Client: My target is proteasome assembly chaperone 3 from Unionidae: MAAPKDLCDLSPSSFPVKNNRIAVEVNSHKTELVCCKFEDRIFCIVTQYQKLGMLVDVTRENVLEETDTATPSYSTRVLLGKDEPMTHVLAKTLVSKLDVHKPIILAMALKDTAPSSVKKLAEYLTQLVST

My starting nanobody is: QVQLAESGGGLVQPGGSLRLSCSASGGNYLFLIMGWYRQAPGKQRELVASIPLLGKTKTNYADSVKGRFTISRDNVEKRVYLEMNNLKPEDTAVYYCNAKGLDDEYWGQGTQVTVSS

The two are predicted to dock like this:
């Protein structure tokens, strides 16, 4: 059995916390996005399979910059699923426009990984998290 | 079971102002497009203004209200607003809140706006 099992049976609606969701279509792929905010972290779901898919722990590194234009740096760790370089690229792209300091648990299950598509999904995710 | 509720309608003199508000309840959705439509007696319902979720896409206004009406949305409170200035008797209508998701669309019950001297 080569493929990792999709075990994320957790439904965002089962969490006893505030959550928001949106359904969008990007590049002809229907995508569901969900954001659940906890005291110590944010749980995000971005899925095109109606599954949670891979789980990635994303933390924003606090880096001191010598200029006023700080570039955020992210540390990513695959919690569940195949750990490939593309997994980290996708996770970092999806959270790239967020301005949060809490760790993020990101569940992602994408069919369409084109850079323009993932960047568009990041825009929607940002709106979802900021609410 | 999303429900939309309008408020802020009423009677106002020509040249006056009103601010309509619409709240979405019964769900935890962010809608792709929210907007306002109006229907005067004996006429078809027409778009007044619409606003997409992503702020960089164009808001739309009916030509008859451009420069006088402003639509805005508050995604935290799940509300959409229509600020109506320099109201004219021709603006008299029932105003309806509208919200569109990917595969669904919702309407409010409407709020009456009457512009009369």
């Amino acid at each position: 059995m080569a493929a990792p099992k999709d075990l994320c049976d957790l439904s965002p609606s089962s969490f006893p916390v505030k959550n928001n969701r949106i359904a969008v279509e990007v590049n002809s792929h229907k995508t569901e996005l969900v954001c659940c905010k906890f005291e110590d972290r944010i749980f995000c779901i971005v899925t095109q399979y109606q599954k949670l898919g891979m789980l990635v722990d994303v933390t924003r590194e606090n880096v001191l910059e010598e200029t006023d234009t700080a570039t955020p740096s992210y540390s990513t760790r695959v919690l569940l699923g195949k750990d490939e370089p593309m997994t980290h690229v996708l996770a970092k792209t999806l959270v790239s426009k967020l301005d949060v300091h809490k760790p993020i648990i990101l569940a992602m299950a994408l069919k369409d990984t084109a850079p323009s598509s993932v960047k568009k999904l990041a825009e929607y995710l940002t709106q979802l998290v900021s609410t | 079971q999303v429900q939309l509720a309008e408020s802020g309608g009423g009677l106002v003199q020509p040249g006056g102002s009103l601010r309509l508000s619409c709240s979405a309840s019964g769900g935890n959705y962010l809608f792709l497009i929210m907007g306002w439509y109006r229907q005067a007696p004996g006429k078809q319902r027409e778009l007044v203004a619409s606003i997409p979720l992503l702020g960089k896409t164009k808001t739309n206004y009916a030509d008859s209200v451009k420069g006088r009406f402003t639509i805005s949305r508050d995604n935290v409170e799940k509300r959409v607003y229509l600020e109506m200035n320099n109201l004219k008797p021709e603006d008299t209508a029932v105003y309806y809140c509208n919200a569109k998701g990917l595969d669904d669309e919702y309407w409010g019950q409407g709020t009456q706006v009457t512009v009369s001297s």

Where do they meet?

Consultant: Along target strands spanning N20 to E25, plus K30 and E32, and a helical face bearing E123, Y124, Q127 and L128. The binder's CDR1 pairs with the backbone of target R21, CDR2 rests on the helix, and CDR3 reaches target K30. Numbering is sequential along each chain, with no antibody scheme. All structures and binding outcomes here are computed predictions, not measurements.

Client: What happens with the binder replacements L30I/L32N/G101L?

Consultant: The modelled interaction gets stronger, and this becomes the working design. I30 keeps the backbone hydrogen bond to target R21, N32 hydrogen-bonds to target Y124, and L101 reaches target A23, which glycine did not. Binder Y29 also gains contact with target I22, A23 and E32. Broader strand coverage may explain the gain, but no replacement is isolated.

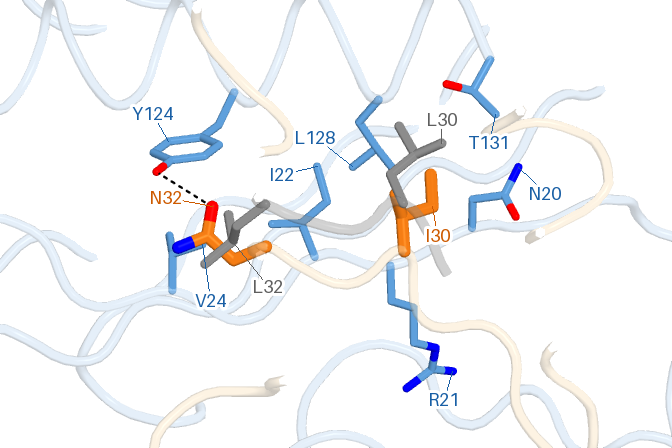
L30I/L32N near target R21, V24 and Y124, with old side chains gray, new ones orange and target residues blue. These views use one predicted model apiece and draw its polar contacts as dashes; some don't hold up in repeat predictions, and the text doesn't count them.

Client: And I30V/L53I/L101I on that background?

Consultant: It is predicted to bind worse, so the working design stays. I53 loses target Q127, I101 only grazes target A23, and binder N32 trades its bond to target Y124 for one to the A23 backbone. Side-chain shape seems to matter even among similar hydrophobic residues.

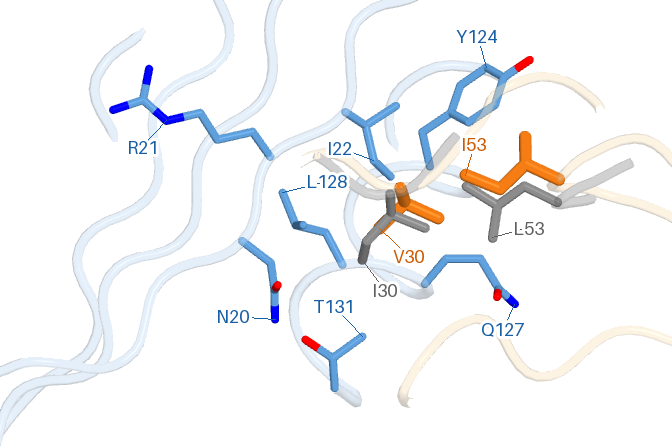
I30V/L53I beside target R21, I22, Y124 and Q127.

Client: What about Y29F/L54W/L101I?

Consultant: Predicted affinity is far lower, and no reliable bound arrangement emerges. Phenylalanine lacks the hydroxyl that Y29 offers target E32, while tryptophan may crowd the helix where L54 sat. Either could contribute.

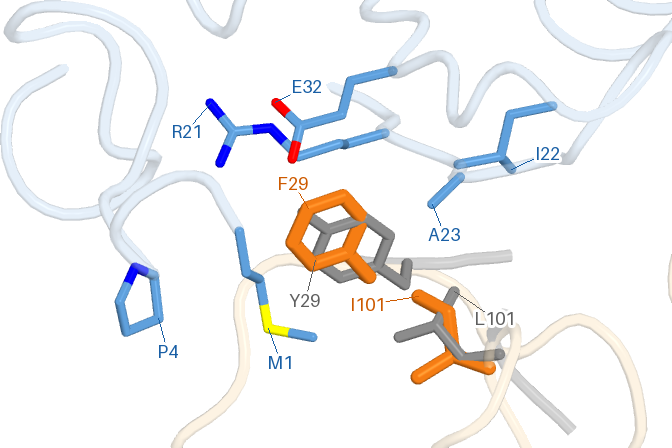
Y29F/L101I with target R21, I22, A23 and E32.

Client: How does N32Y/L53W/D103S fare?

Consultant: It is predicted to bind much more weakly, and its placement is uncertain. Serine cannot keep D103's salt bridge to target K30, and the larger rings might compete for room around target Y124.

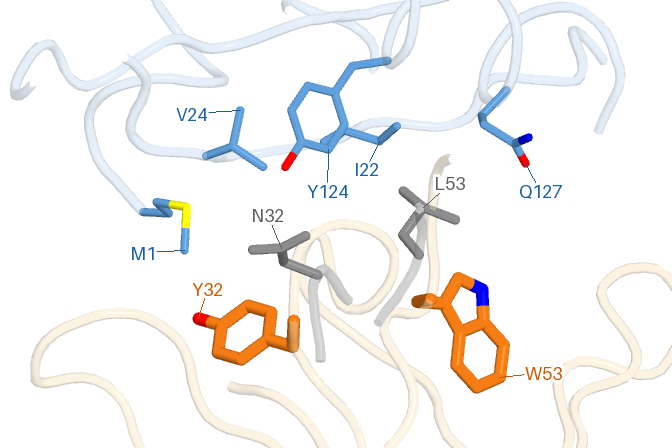
L53W/N32Y laid onto the earlier pose, near target I22, V24 and Y124.

Client: What does N32L/I33E/G55D do?

Consultant: Predicted affinity is higher, making this the working design. The restored L32 only brushes the target, giving up the hydrogen bond to Y124, while binder I30 gains hydrophobic contact with target I22 and L128. That packing may help, although binder K78 and L101 lose their contacts. Neither E33 nor D55 touches the target steadily, so contacts do not explain their contribution.

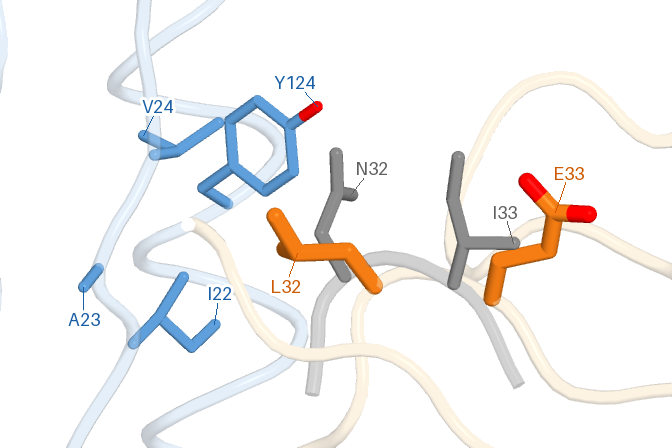
N32L/I33E with target I22, A23, V24 and Y124.

Client: From there, what about L32N/P52T/K56G?

Consultant: The modelled interaction gets weaker. N32 regains its bond to target Y124, but binder I30 loses target I22, perhaps a poor exchange. Binder positions 52 and 56 make no lasting contact before or after, though they could affect CDR2's shape.

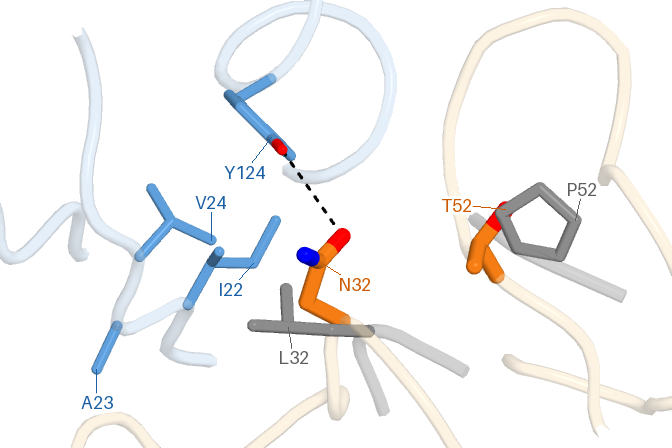
L32N/P52T with target I22, V24 and Y124.

Client: And a round with I30V/L54M/D103G?

Consultant: That is computed to be strongly unfavorable. V30 keeps the backbone pairing and M54 touches the same helix residues as leucine, but G103 loses the salt bridge to target K30, and binder L53 slips off target Y124. The missing charge pair is a plausible cause, though not an isolated one.

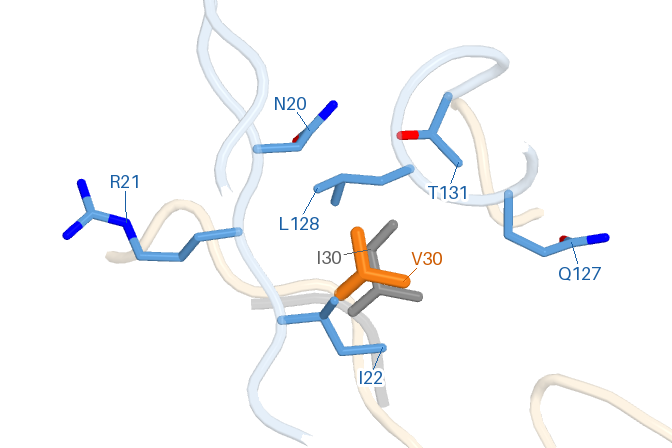
I30V among target N20, R21, I22 and L128.

Client: What comes of Y29D/L32N/L53R?

Consultant: It is predicted to bind far worse, with no dependable complex to inspect. Aspartate would replace Y29's ring with a negative charge near target E32, and arginine would bring charge where L53 meets target I22 and Y124. Both look poorly matched.

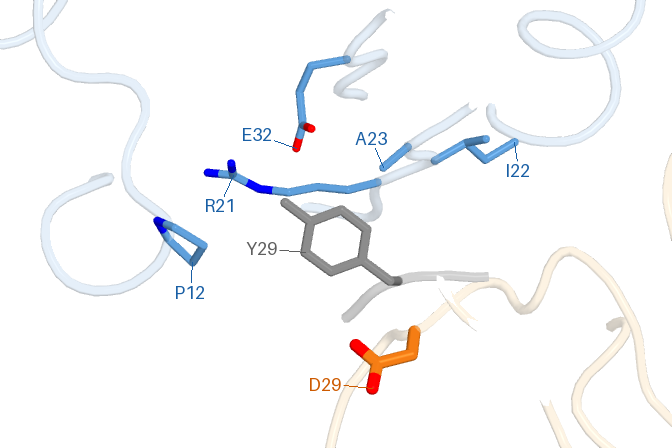
Y29D laid onto the earlier pose, near target R21, A23 and E32.

Client: How about N28P/Y29S/L32Q?

Consultant: The modelled interaction gets much weaker, and the binder has no clear position. Proline lacks a backbone amide hydrogen and may disturb N28's pairing with target R21. Serine is probably too small to cover the strand as Y29 does.

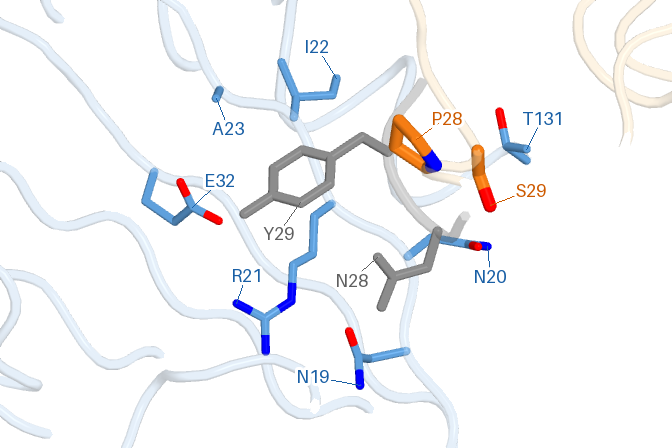
Y29S/N28P laid onto the earlier pose, near target N19, R21 and E32.

Client: What happens with L32G/L53F/L54P?

Consultant: Predicted affinity is much lower, and the binder shifts. F53 keeps leucine's partners, but P54 loses target E123, G32 makes no stable contact, and binder I30 leaves target I22. Glycine and proline may reshape the loops as well as shrinking their contact surface.

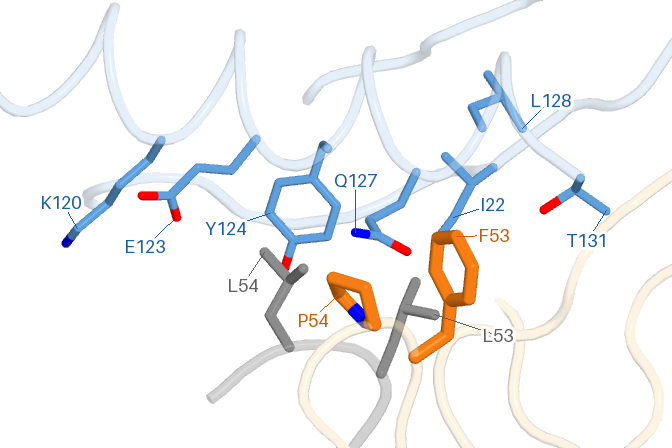
L53F/L54P beside target I22, E123, Y124 and Q127.

Client: And N28Q/I30Y/D103Q?

Consultant: This variant is predicted to bind far more weakly, with no trustworthy placement. Tyrosine may be too large for I30's place among target I22, L128 and T131. The glutamines lengthen the side chain that bonded to target N19 and remove the charge facing target K30.

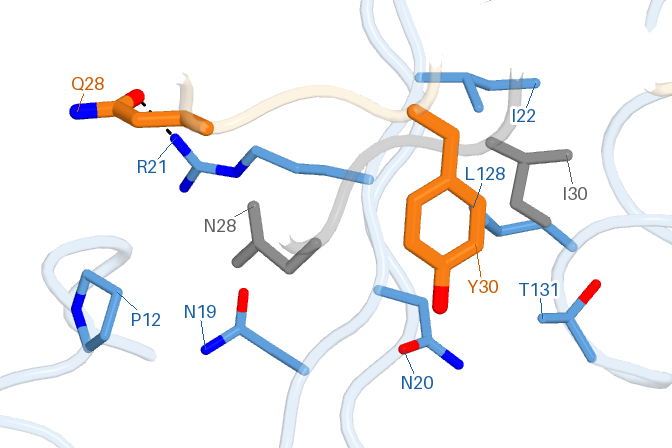
I30Y/N28Q near target N19, R21, I22 and L128.

Client: What does Y29H/I30V/L53M give?

Consultant: A much weaker modelled interaction, with the bound geometry unresolved. All the replaced residues touched target I22, so changing them together may undo the packing there. Histidine may also fall short of target E32.

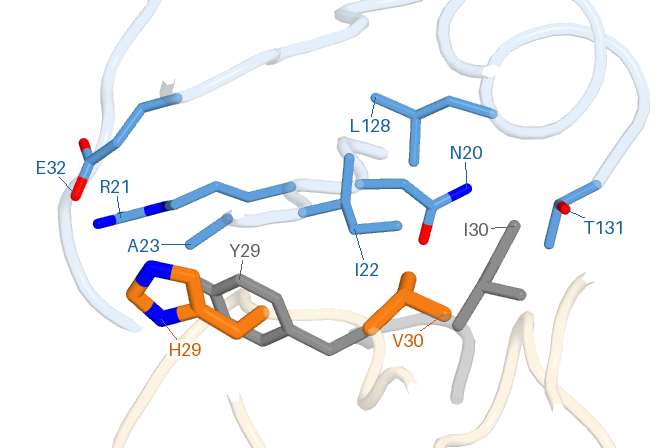
I30V/Y29H with target I22, A23, E32 and L128.

Client: How does L32Y/L102I/D103Y come out?

Consultant: It is computed to be highly unfavorable and yields no convincing complex. In the working design, L102 lies against target A23, V24 and K30, beside D103's salt bridge. Altered branching and a lost charge could loosen that patch, while Y32's role is unclear.

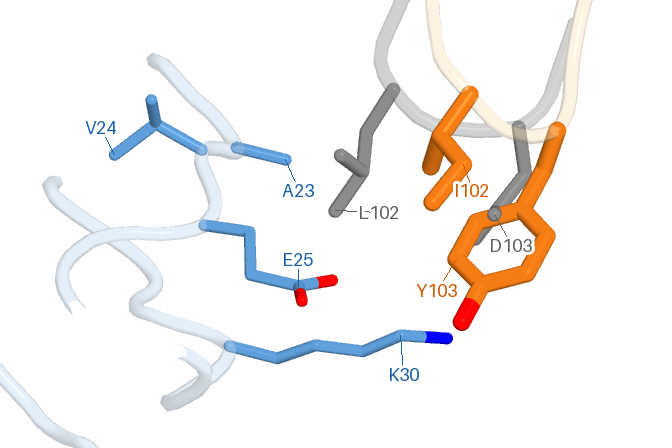
L102I/D103Y laid onto the earlier pose, near target A23, V24 and K30.

Client: What about L32N/D55G/K56G?

Consultant: Predicted affinity is lower. N32 bonds to target Y124 again, while binder I30 loses target I22 and L128. Binder positions 55 and 56 still lack steady contact. This resembles the L32N/P52T/K56G round, but both include K56G, so asparagine cannot take the blame alone.

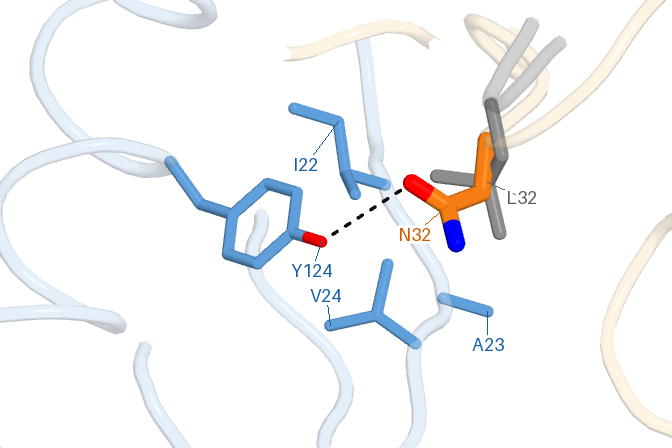
L32N beside target I22, A23, V24 and Y124.

Client: And L53Y/L102I/D103P?

Consultant: It is predicted to bind much worse, and its contacts are too uncertain to read. Proline removes the charge paired with target K30 and may bend CDR3, while tyrosine adds bulk where L53 met the helix.

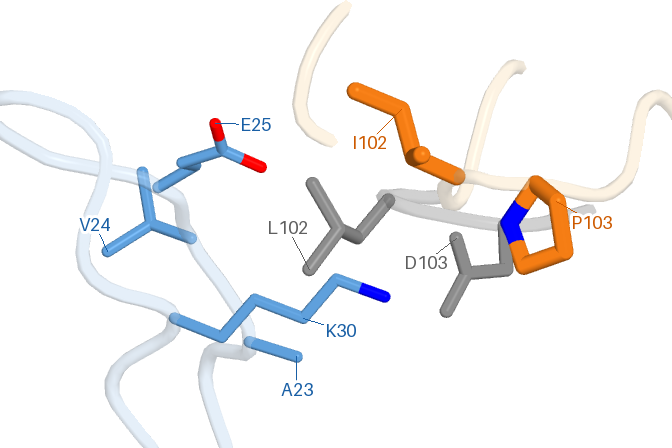
L102I/D103P laid onto the earlier pose, near target V24, E25 and K30.

Client: What happens with L53F/L54Y/D103N?

Consultant: The modelled interaction gets weaker. Y54 adds a hydrogen bond to target E123, and F53 exchanges target Y124 for L128. However, N103 only skims target K30, and binder N28 loses its bonds to target N19 and R21. Those losses appear to outweigh the new bond.

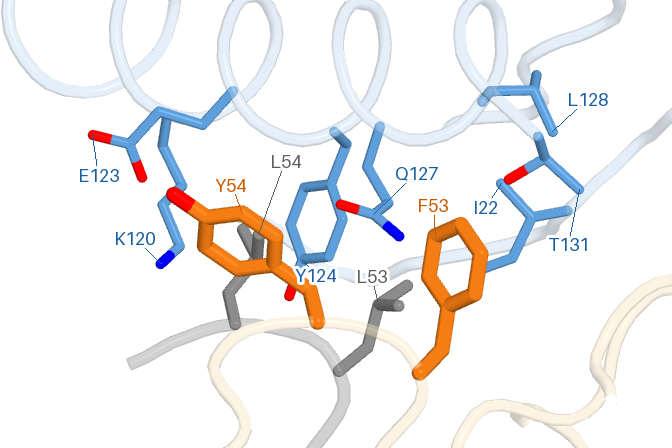
L54Y/L53F beside target I22, E123, Y124 and L128.

Client: Which design is best overall?

Consultant: The working design from the fifth round, which is predicted to bind far more tightly than the start. It carries L30I/I33E/G55D/G101L, with position 32 back to leucine: QVQLAESGGGLVQPGGSLRLSCSASGGNYIFLEMGWYRQAPGKQRELVASIPLLDKTKTNYADSVKGRFTISRDNVEKRVYLEMNNLKPEDTAVYYCNAKLLDDEYWGQGTQVTVSS

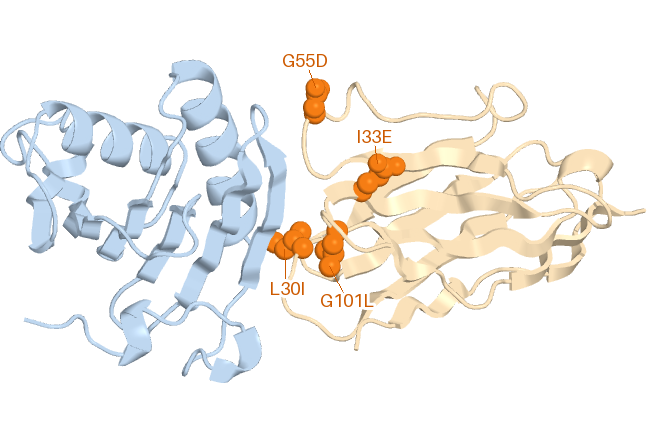
The whole final complex, with the target pale blue, the binder pale orange and side chains that differ from the start as orange spheres.

Client: So what does this target want from a binder?

Consultant: The predictions favor hydrophobic packing around target I22, flanked by polar anchors. In CDR1, they favor N28 and I30 pairing with the backbone of target R21, with isoleucine tucked against target I22 and L128. Binder Y29 supplies a ring along the strand and a hydrogen bond to target E32. In CDR2, leucines at 53 and 54 suit the helix around target Y124. In CDR3, L102 covers target A23 and V24, and D103 offers a negative charge to target K30. Leucine at binder position 32 is a more tentative preference, since asparagine also appears in a favorable round.

The predictions disfavor combinations that replace Y29, remove D103's charge, or put bulky rings or proline in place of the contacting aliphatic residues. An extra hydrogen bond does not reliably compensate for contacts lost elsewhere. Because the replacements come in groups, each preference remains an inference.